# Designing a nanobody against a Microbacterium DNA mismatch repair protein

Target, a DNA mismatch repair protein from Microbacterium (possibly one domain of it): MTMTMTEQTAAALGDALRPVAVRRGLWRVVDAAGRIVGHLEARDDETGCRFIARRFHAASGRLRTIGEFWSAREAAECLRWSR

Starting nanobody, numbered sequentially along the chain: DVQLVESGGGLVQAGGSLRVSCAASGRTSSIYITGWFRQAPGKEREFVAAIFWSSGSTYYADSVKGRFTISRDSAKNTVYLQMNSLKPEDTAVYYCAADDPSRKPTSSDRDDADYWGQGTQVTVSS

Structure prediction before any mutation:
């Protein structure tokens, strides 16, 4: 099962970041060298679809949530701005 | 085009508070996100906080969570950064930035926002 990222959401990552599909509703975001920058995740529940942006912190090796949004574009922009 | 003007910087002692403002003027109706970056001497510019104009959603760098609050006044086209519990490490020039998606999607400037202010200095003495 794959879910395609919209053109506007991909554009919100800018030129330096690109999404790599991992599974339905989950994308690894990488830099030009292929190093992990973070994740984007779509979650559906009774209240609607939320989009979670997580930043990878190399020092700890952990992904930390930096925001939850009702728009995938906002989540992607959050990763771009917060690098 | 959009112009961003920061104000409210100054000198404050550690533990104190300061509010900086970013006034947007010009063709502002399509601004999508406004936020703050900061740059200390000899360091790379780093993200501080942002707010989305339509949804009001906010997000913050880990280093400022719980201490800084971003907000906006849509009637004044102004975004505020309330900075509490200031530390000497917060000393930097604070820059306002904004994106406007009604411009063609840009691929020419990696990672840069569409618009930037000139910056306002915040100095936190120990």
């Amino acid at each position: 099962m794959t879910m395609t990222m919209t053109e506007q959401t991909a554009a919100a990552l800018g030129d330096a970041l690109r999404p790599v599909a991992v599974r339905r509703g989950l994308w690894r975001v990488v830099d030009a060298a292929g190093r992990i920058v973070g994740h984007l995740e779509a979650r559906d529940d009774e209240t609607g679809c939320r989009f979670i942006a997580r930043r990878f912190h190399a020092a700890s090796g952990r992904l930390r949530t930096i925001g939850e949004f009702w728009s995938a574009r906002e989540a992607a922009e959050c990763l771009r701005w917060s690098r | 085009d959009v112009q961003l003007v920061e104000s409210g910087g100054g000198l404050v002692q550690a533990g104190g508070s300061l509010r900086v403002s970013c006034a947007a003027s010009g063709r502002t109706s399509s601004i999508y996100i406004t936020g703050w970056f900061r740059q200390a001497p000899g360091k790379e510019r780093e993200f501080v906080a942002a707010i989305f104009w339509s949804s009001g959603s906010t997000y913050y760098a880990d280093s400022v969570k719980g201490r800084f609050t971003i907000s906006r006044d849509s009637a004044k086209n102004t975004v505020y950064l309330q900075m509490n519990s200031l530390k000497p490490e917060d000393t930097a020039v604070y820059y306002c930035a904004a994106d406007d998606p009604s411009r063609k999607p840009t691929s020419s400037d990696r990672d840069d926002a569409d618009y930037w202010g000139q910056g306002t200095q915040v100095t936190v003495s120990s």

All structures and binding outcomes here are computational predictions, and none has been measured.

## Y32D, S55E, D111E and D112W

Problem: The starting nanobody is the first template. What is the predicted net effect on binding of swapping in Y32D, S55E, D111E and D112W?

Solution: A net loss, and no reliable pose emerges. In the template, binder Y32 rests against target R73, S55 hydrogen-bonds to E74, D111 forms a salt bridge with R83, and the D112 backbone bonds to R80. New acids near target E74 may be repelled, but no single swap can be blamed.

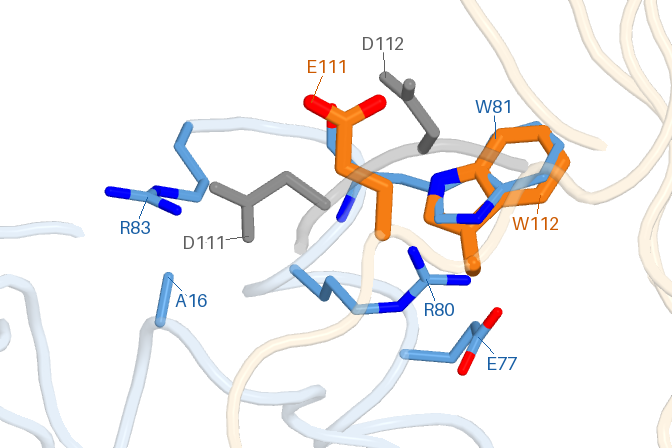
Binder D112W and D111E laid onto the earlier pose near target R80, W81 and R83, with old side chains gray, new ones orange and target residues blue. Dashes in these pictures mark polar contacts in a single prediction; some don't hold up in repeat predictions, and the text doesn't count them.

## F52H

Problem: Does F52H, in CDR2, make the nanobody a weaker predicted binder?

Solution: Yes, weaker. Binder F52 lies against target F69, E74 and E77, whereas the histidine mutant cannot be placed with confidence. A smaller, more polar ring is probably a poor substitute beside the target's phenylalanine.

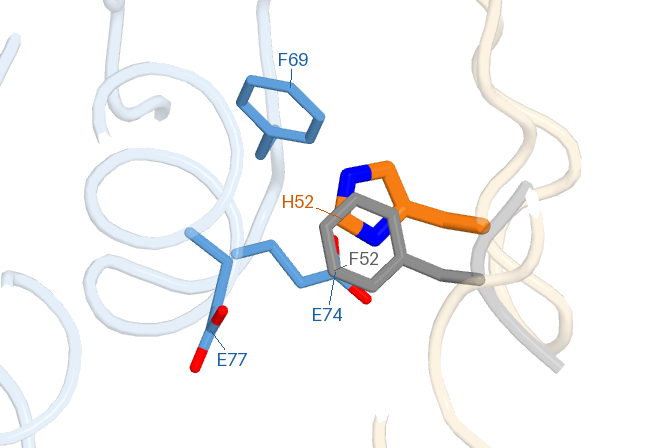
Binder F52H with target F69, E74 and E77.

## D99S

Problem: Is the D99S mutant, altered in CDR3, predicted to be the better binder?

Solution: No, it is predicted comparable, so the template stays. Binder D99 forms a salt bridge with target R80 and a hydrogen bond to W81, but sits near the like charge of E77. Serine hydrogen-bonds to all three, although binder D111 loses its salt bridge to target R83. Relief from repulsion may offset the lost charge pairs.

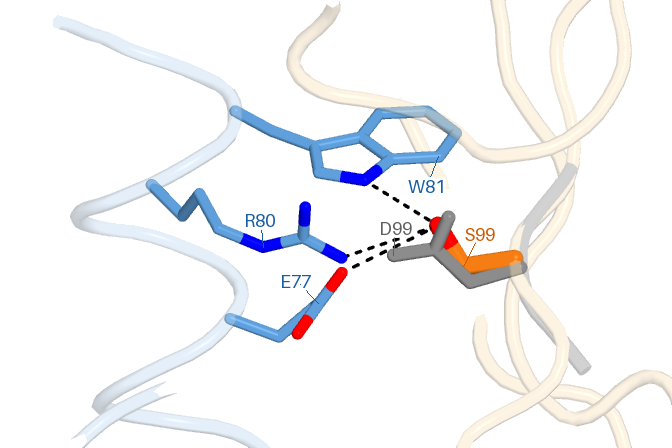
Binder D99S with target E77, R80 and W81, the old binder laid onto the new pose.

## I33V

Problem: Is modelled binding tighter or looser after I33V in CDR1?

Solution: Tighter, and this mutant becomes the template. Binder I33 touches target W81, while valine touches both W81 and E77. In CDR3, P105 gains contact with target G14, though the R110 contact with target A16 and the D111 salt bridge are lost. Having one carbon fewer may let the binder settle more comfortably against the target helix.

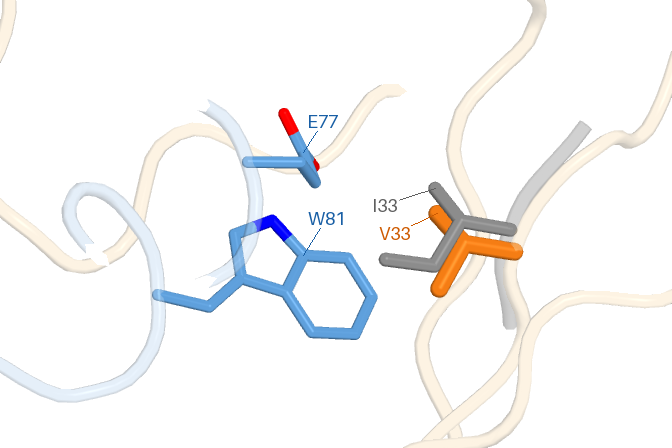
Binder I33V with target E77 and W81.

## Y32A

Problem: Is Y32A expected to render the binder less effective?

Solution: Yes, less effective. In this template, binder Y32 leans on target R73 and E77 and hydrogen-bonds to E77. Alanine leaves no dependable pose, suggesting that the ring supplies useful surface against these long side chains.

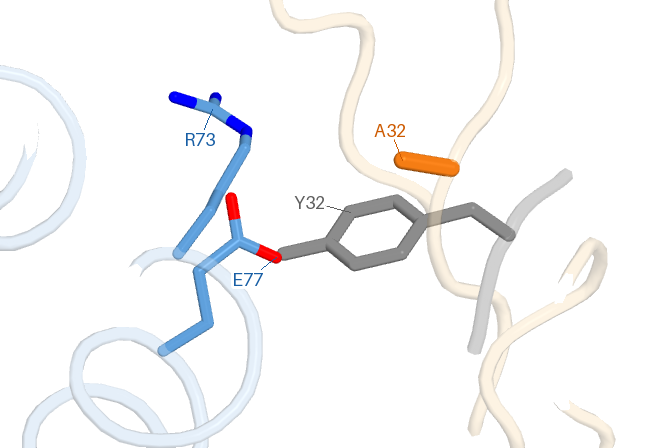
Binder Y32A with target R73 and E77.

## I31L, Y32F, P105L and D112N

Problem: Assess whether the I31L, Y32F, P105L and D112N mutant is likely to gain or lose predicted affinity.

Solution: It is likely to gain, and all four swaps enter the template. Binder F32 gives up tyrosine's hydrogen bond but covers target R73, E74 and E77. L105 meets target A16, where proline met G14 and R80. N112 makes backbone hydrogen bonds to target R80 and W81, where aspartate only grazed W81, and the neighboring D111 backbone also bonds to R80. Binder position 31 has no consistent contact before or after. The gain belongs to the set as a whole.

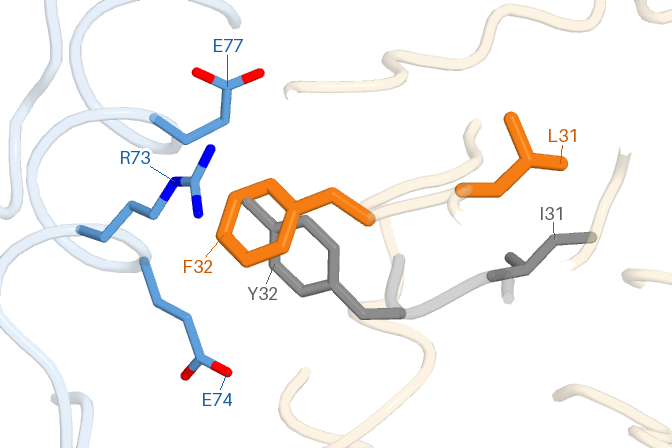
Binder Y32F and I31L with target R73, E74 and E77.

## N112G

Problem: What net effect on binding is computed when the template receives N112G?

Solution: A net loss. Glycine keeps the backbone bonds to target R80 and W81, but binder L105 leaves target A16 and the D111 backbone releases R80. Glycine's flexibility may loosen this stretch of CDR3.

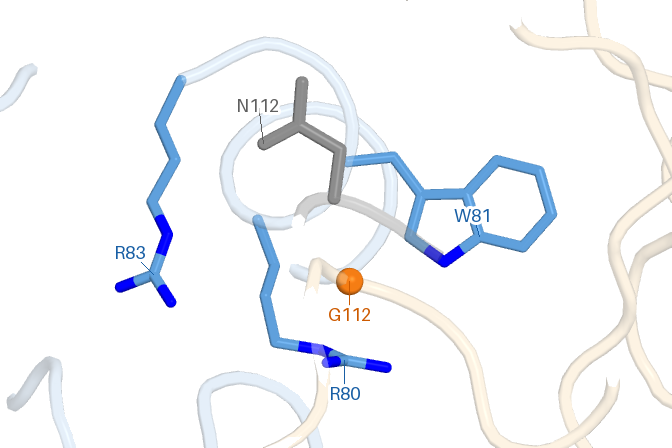
Binder N112G with target R80, W81 and R83.

## D99N

Problem: Does D99N weaken predicted binding?

Solution: Yes, greatly. Asparagine hydrogen-bonds to target E77 and still touches W81, but loses both the R80 salt bridge and the hydrogen bond to W81. Binder V33, L105 and D111 also shed contacts. Serine was tolerated here in an earlier template, so lost charge alone is an unlikely explanation. The bond to target W81, which serine kept, may matter more.

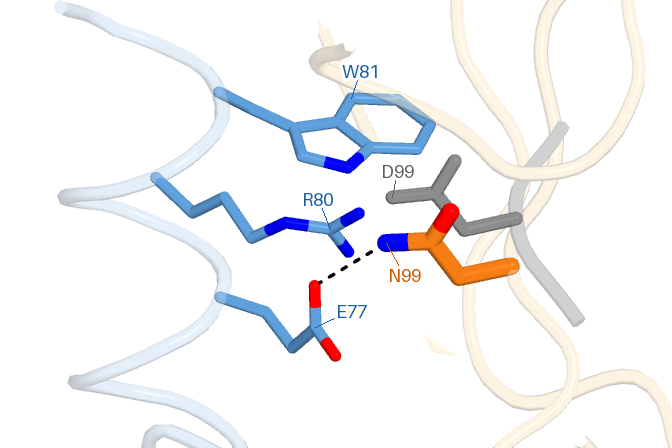
Binder D99N with target E77, R80 and W81.

## V33I

Problem: Is the V33I mutant predicted to bind better than the current template?

Solution: No, it is predicted worse. Both binder residues touch target E77 and W81, so the contacts do not explain the difference. Valine has now won in two backgrounds, which suggests limited room here.

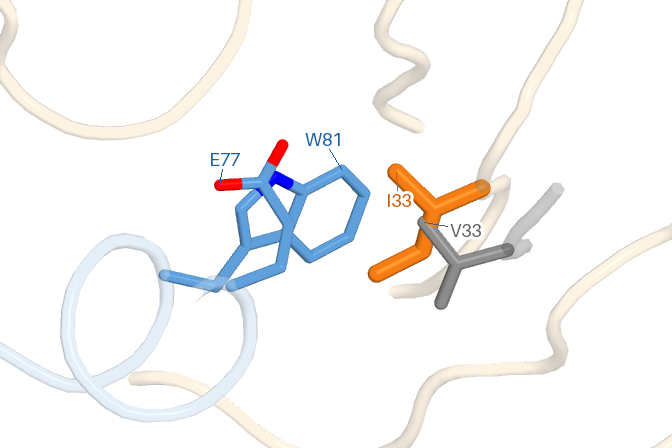
Binder V33I with target E77 and W81.

## S57W

Problem: Is binding predicted to be tighter or looser after S57W in CDR2?

Solution: Much looser. Binder S57 sits against target F69, and with tryptophan no trustworthy pose is found. Although aromatic rings often pair well, this one is probably too bulky to fit without disturbing the interface.

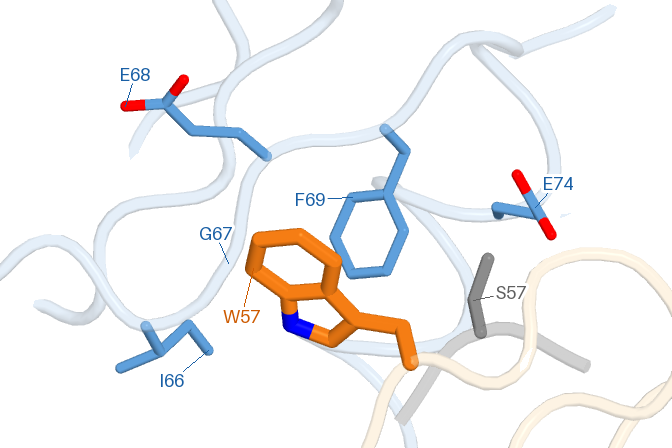
Binder S57W with target I66, G67, E68, F69 and E74.

## Y59G

Problem: Does Y59G, in CDR2, render the binder less effective in the model?

Solution: No, far more effective, and the mutant becomes the template. Binder Y59 presses on target F69, C78 and W81 and hydrogen-bonds to the E77 backbone. Glycine only brushes target I66, G67, F69 and C78, but its neighbors gain. Binder Y60 forms a backbone-to-backbone hydrogen bond with target I66, D62 reaches R64, and F52 adds C78. Despite its many contacts, tyrosine seems to have held the binder away from the target strand, and closing that gap apparently outweighs the contacts lost at binder L105 and D111.

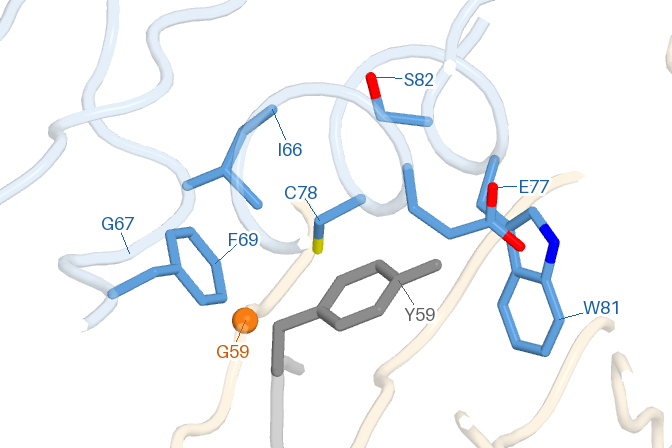
Binder Y59G with target I66, G67, F69, C78 and W81.

## G35R

Problem: Assess whether G35R, in CDR1, is likely to raise or lower predicted affinity.

Solution: It is likely to lower it sharply. Binder G35 lies just within reach of target W81, and the arginine mutant has no credible pose. A long, charged side chain probably intrudes on the space that holds the target's tryptophan.

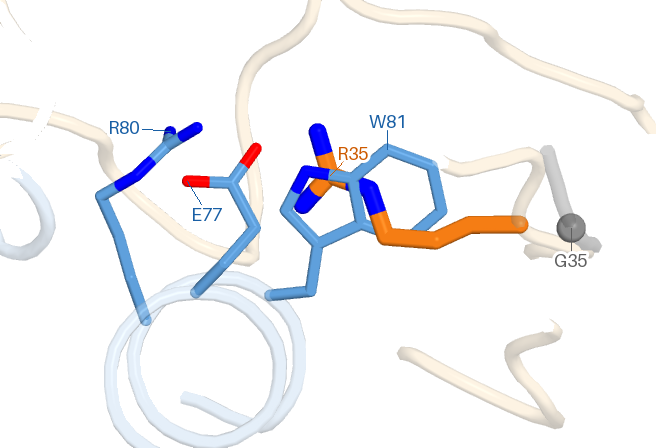
Binder G35R laid onto the earlier pose, with target E77, R80 and W81.

## F32W, F52K, S55Y and G59F

Problem: What is the predicted net effect of combining F32W, F52K, S55Y and G59F?

Solution: A large net loss, with no reliable pose. The swaps replace both binder phenylalanines that cover the target helix around E74, remove serine's hydrogen bond to E74, and put a ring back at binder position 59. Crowding and lost packing are both plausible, but their shares cannot be separated.

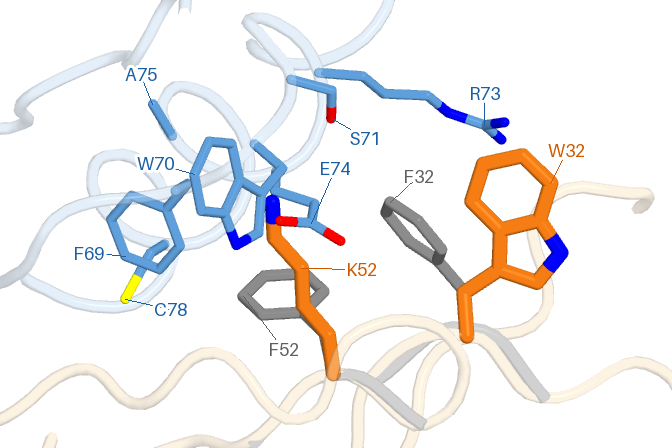
Binder F32W and F52K laid onto the earlier pose, with target F69, R73, E74 and C78.

## D99E

Problem: Is D99E expected to make the nanobody a weaker binder?

Solution: No, predicted binding is essentially unchanged, and the template keeps D99. Glutamate loses the salt bridge to target R80 and remains near E77, yet still touches and hydrogen-bonds to W81. As with serine, that hydrogen bond appears to count for more than the salt bridge.

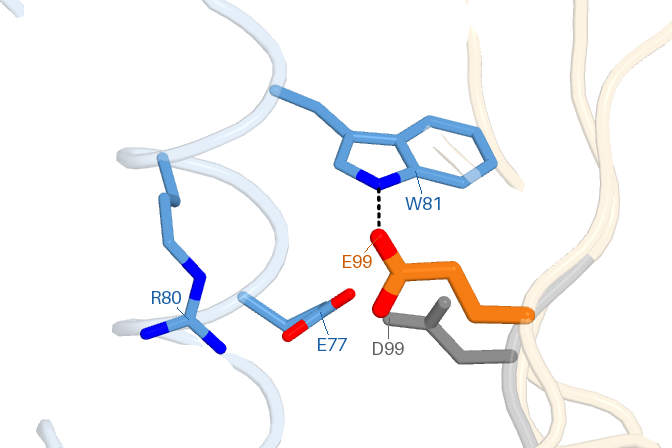
Binder D99E with target E77, R80 and W81.

## A97I

Problem: Is the A97I mutant, altered in CDR3, predicted to be the better binder?

Solution: No, it is predicted far worse. Isoleucine contacts target W81 more fully than alanine does, but binder D99 loses both its packing and its hydrogen bond to that residue, and R110 no longer rests on target R80. The added bulk seems to displace a more valuable interaction.

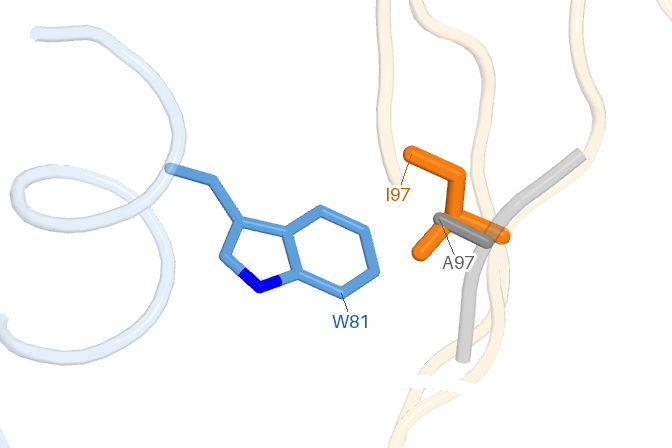
Binder A97I with target W81.

## F52A

Problem: Tighter or looser computed binding after F52A?

Solution: Far looser. Binder F52 spans target F69, E74, E77 and C78, while alanine reaches only E74. Together with the histidine mutant, this suggests that the site needs a large nonpolar surface to join the target's strand and helix.

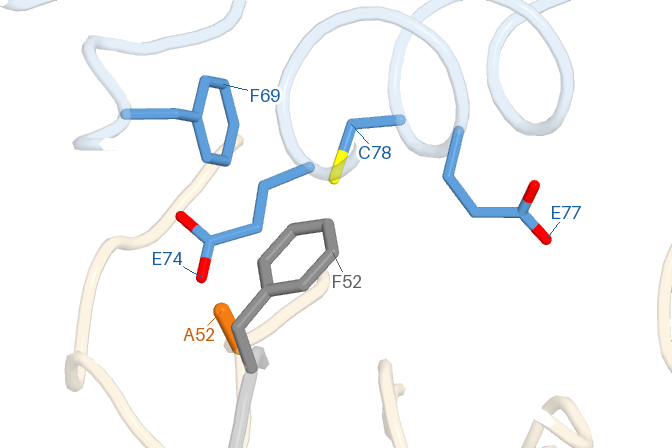
Binder F52A with target F69, E74, E77 and C78.

## G35A, S57W, P101D and S107G

Problem: Do G35A, S57W, P101D and S107G together make the binder less effective, as modelled?

Solution: Yes, much less effective, although each new residue finds a partner. Binder A35 meets target W81, W57 spreads from F69 to C78, W81 and S82, D101 turns proline's packing on R73 into a salt bridge, and G107 bonds to the D15 backbone. However, the pose shifts, separating binder Y60 and D62 from target I66 and R64. S57W is a suspect given its earlier result, but it is not isolated here.

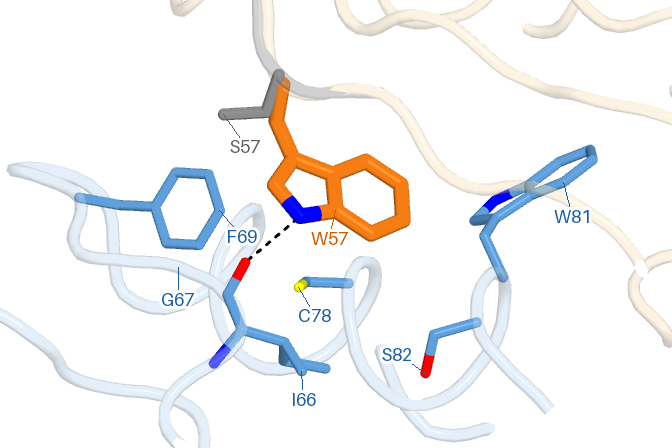
Binder S57W with target I66, F69, C78, W81 and S82, the old binder laid onto the new pose.

## V33I, G59Y, S108G and N112D

Problem: Assess the likely change in predicted affinity with V33I, G59Y, S108G and N112D.

Solution: A large loss is likely. Binder I33 still touches target W81 and Y59 lies against I66, C78 and S82, but D112 lacks asparagine's backbone bond to R80. G108 skims target A32, where serine skimmed D15. The binder moves, losing its backbone bond to target I66 and the F52 and S57 contacts with F69. This fits the earlier preferences at binder positions 33 and 59, without pinning the loss on one swap.

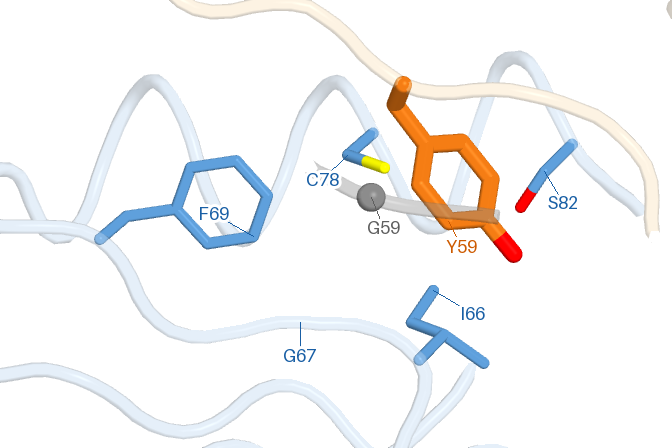
Binder G59Y with target I66, G67, F69, C78 and S82.

## The final design

The best design is the template left by Y59G, carrying I31L, Y32F, I33V, Y59G, P105L and D112N. It is predicted to bind far better than the starting nanobody, with a confidently modelled interface.

Final sequence: DVQLVESGGGLVQAGGSLRVSCAASGRTSSLFVTGWFRQAPGKEREFVAAIFWSSGSTGYADSVKGRFTISRDSAKNTVYLQMNSLKPEDTAVYYCAADDPSRKLTSSDRDNADYWGQGTQVTVSS

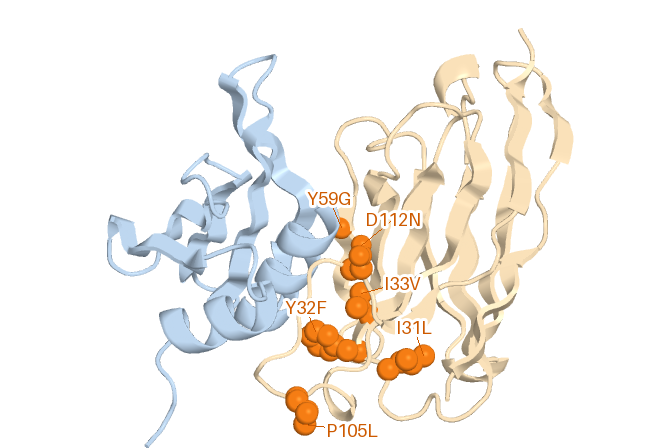
The final complex, with the target pale blue, the binder pale orange and side chains that differ from the start shown as orange spheres.

## What this target wants from a binder

The predictions favor a snug pocket for target W81, lined by binder V33, F37, F47, A50 and A113. Binder position 99 does best with a side chain that hydrogen-bonds to W81: aspartate, serine and glutamate serve comparably, while asparagine does not. Positions 35 and 97 are best left small, and valine is preferred to isoleucine at 33.

Against the target helix and nearby F69, the predictions favor an aromatic ring at binder position 32 and phenylalanine at 52, with S55 bonding to target E74. A small residue at binder 57 and glycine at 59 appear to let the framework reach the target strand at R64 to I66. In CDR3, asparagine is preferred to glycine at 112, beside target R80.

The changes to avoid are trimming the rings at binder positions 32 and 52, crowding target W81, and adding bulk at binder 57 or 59. A side chain that gains contacts of its own can still weaken predicted binding if it costs its neighbors theirs.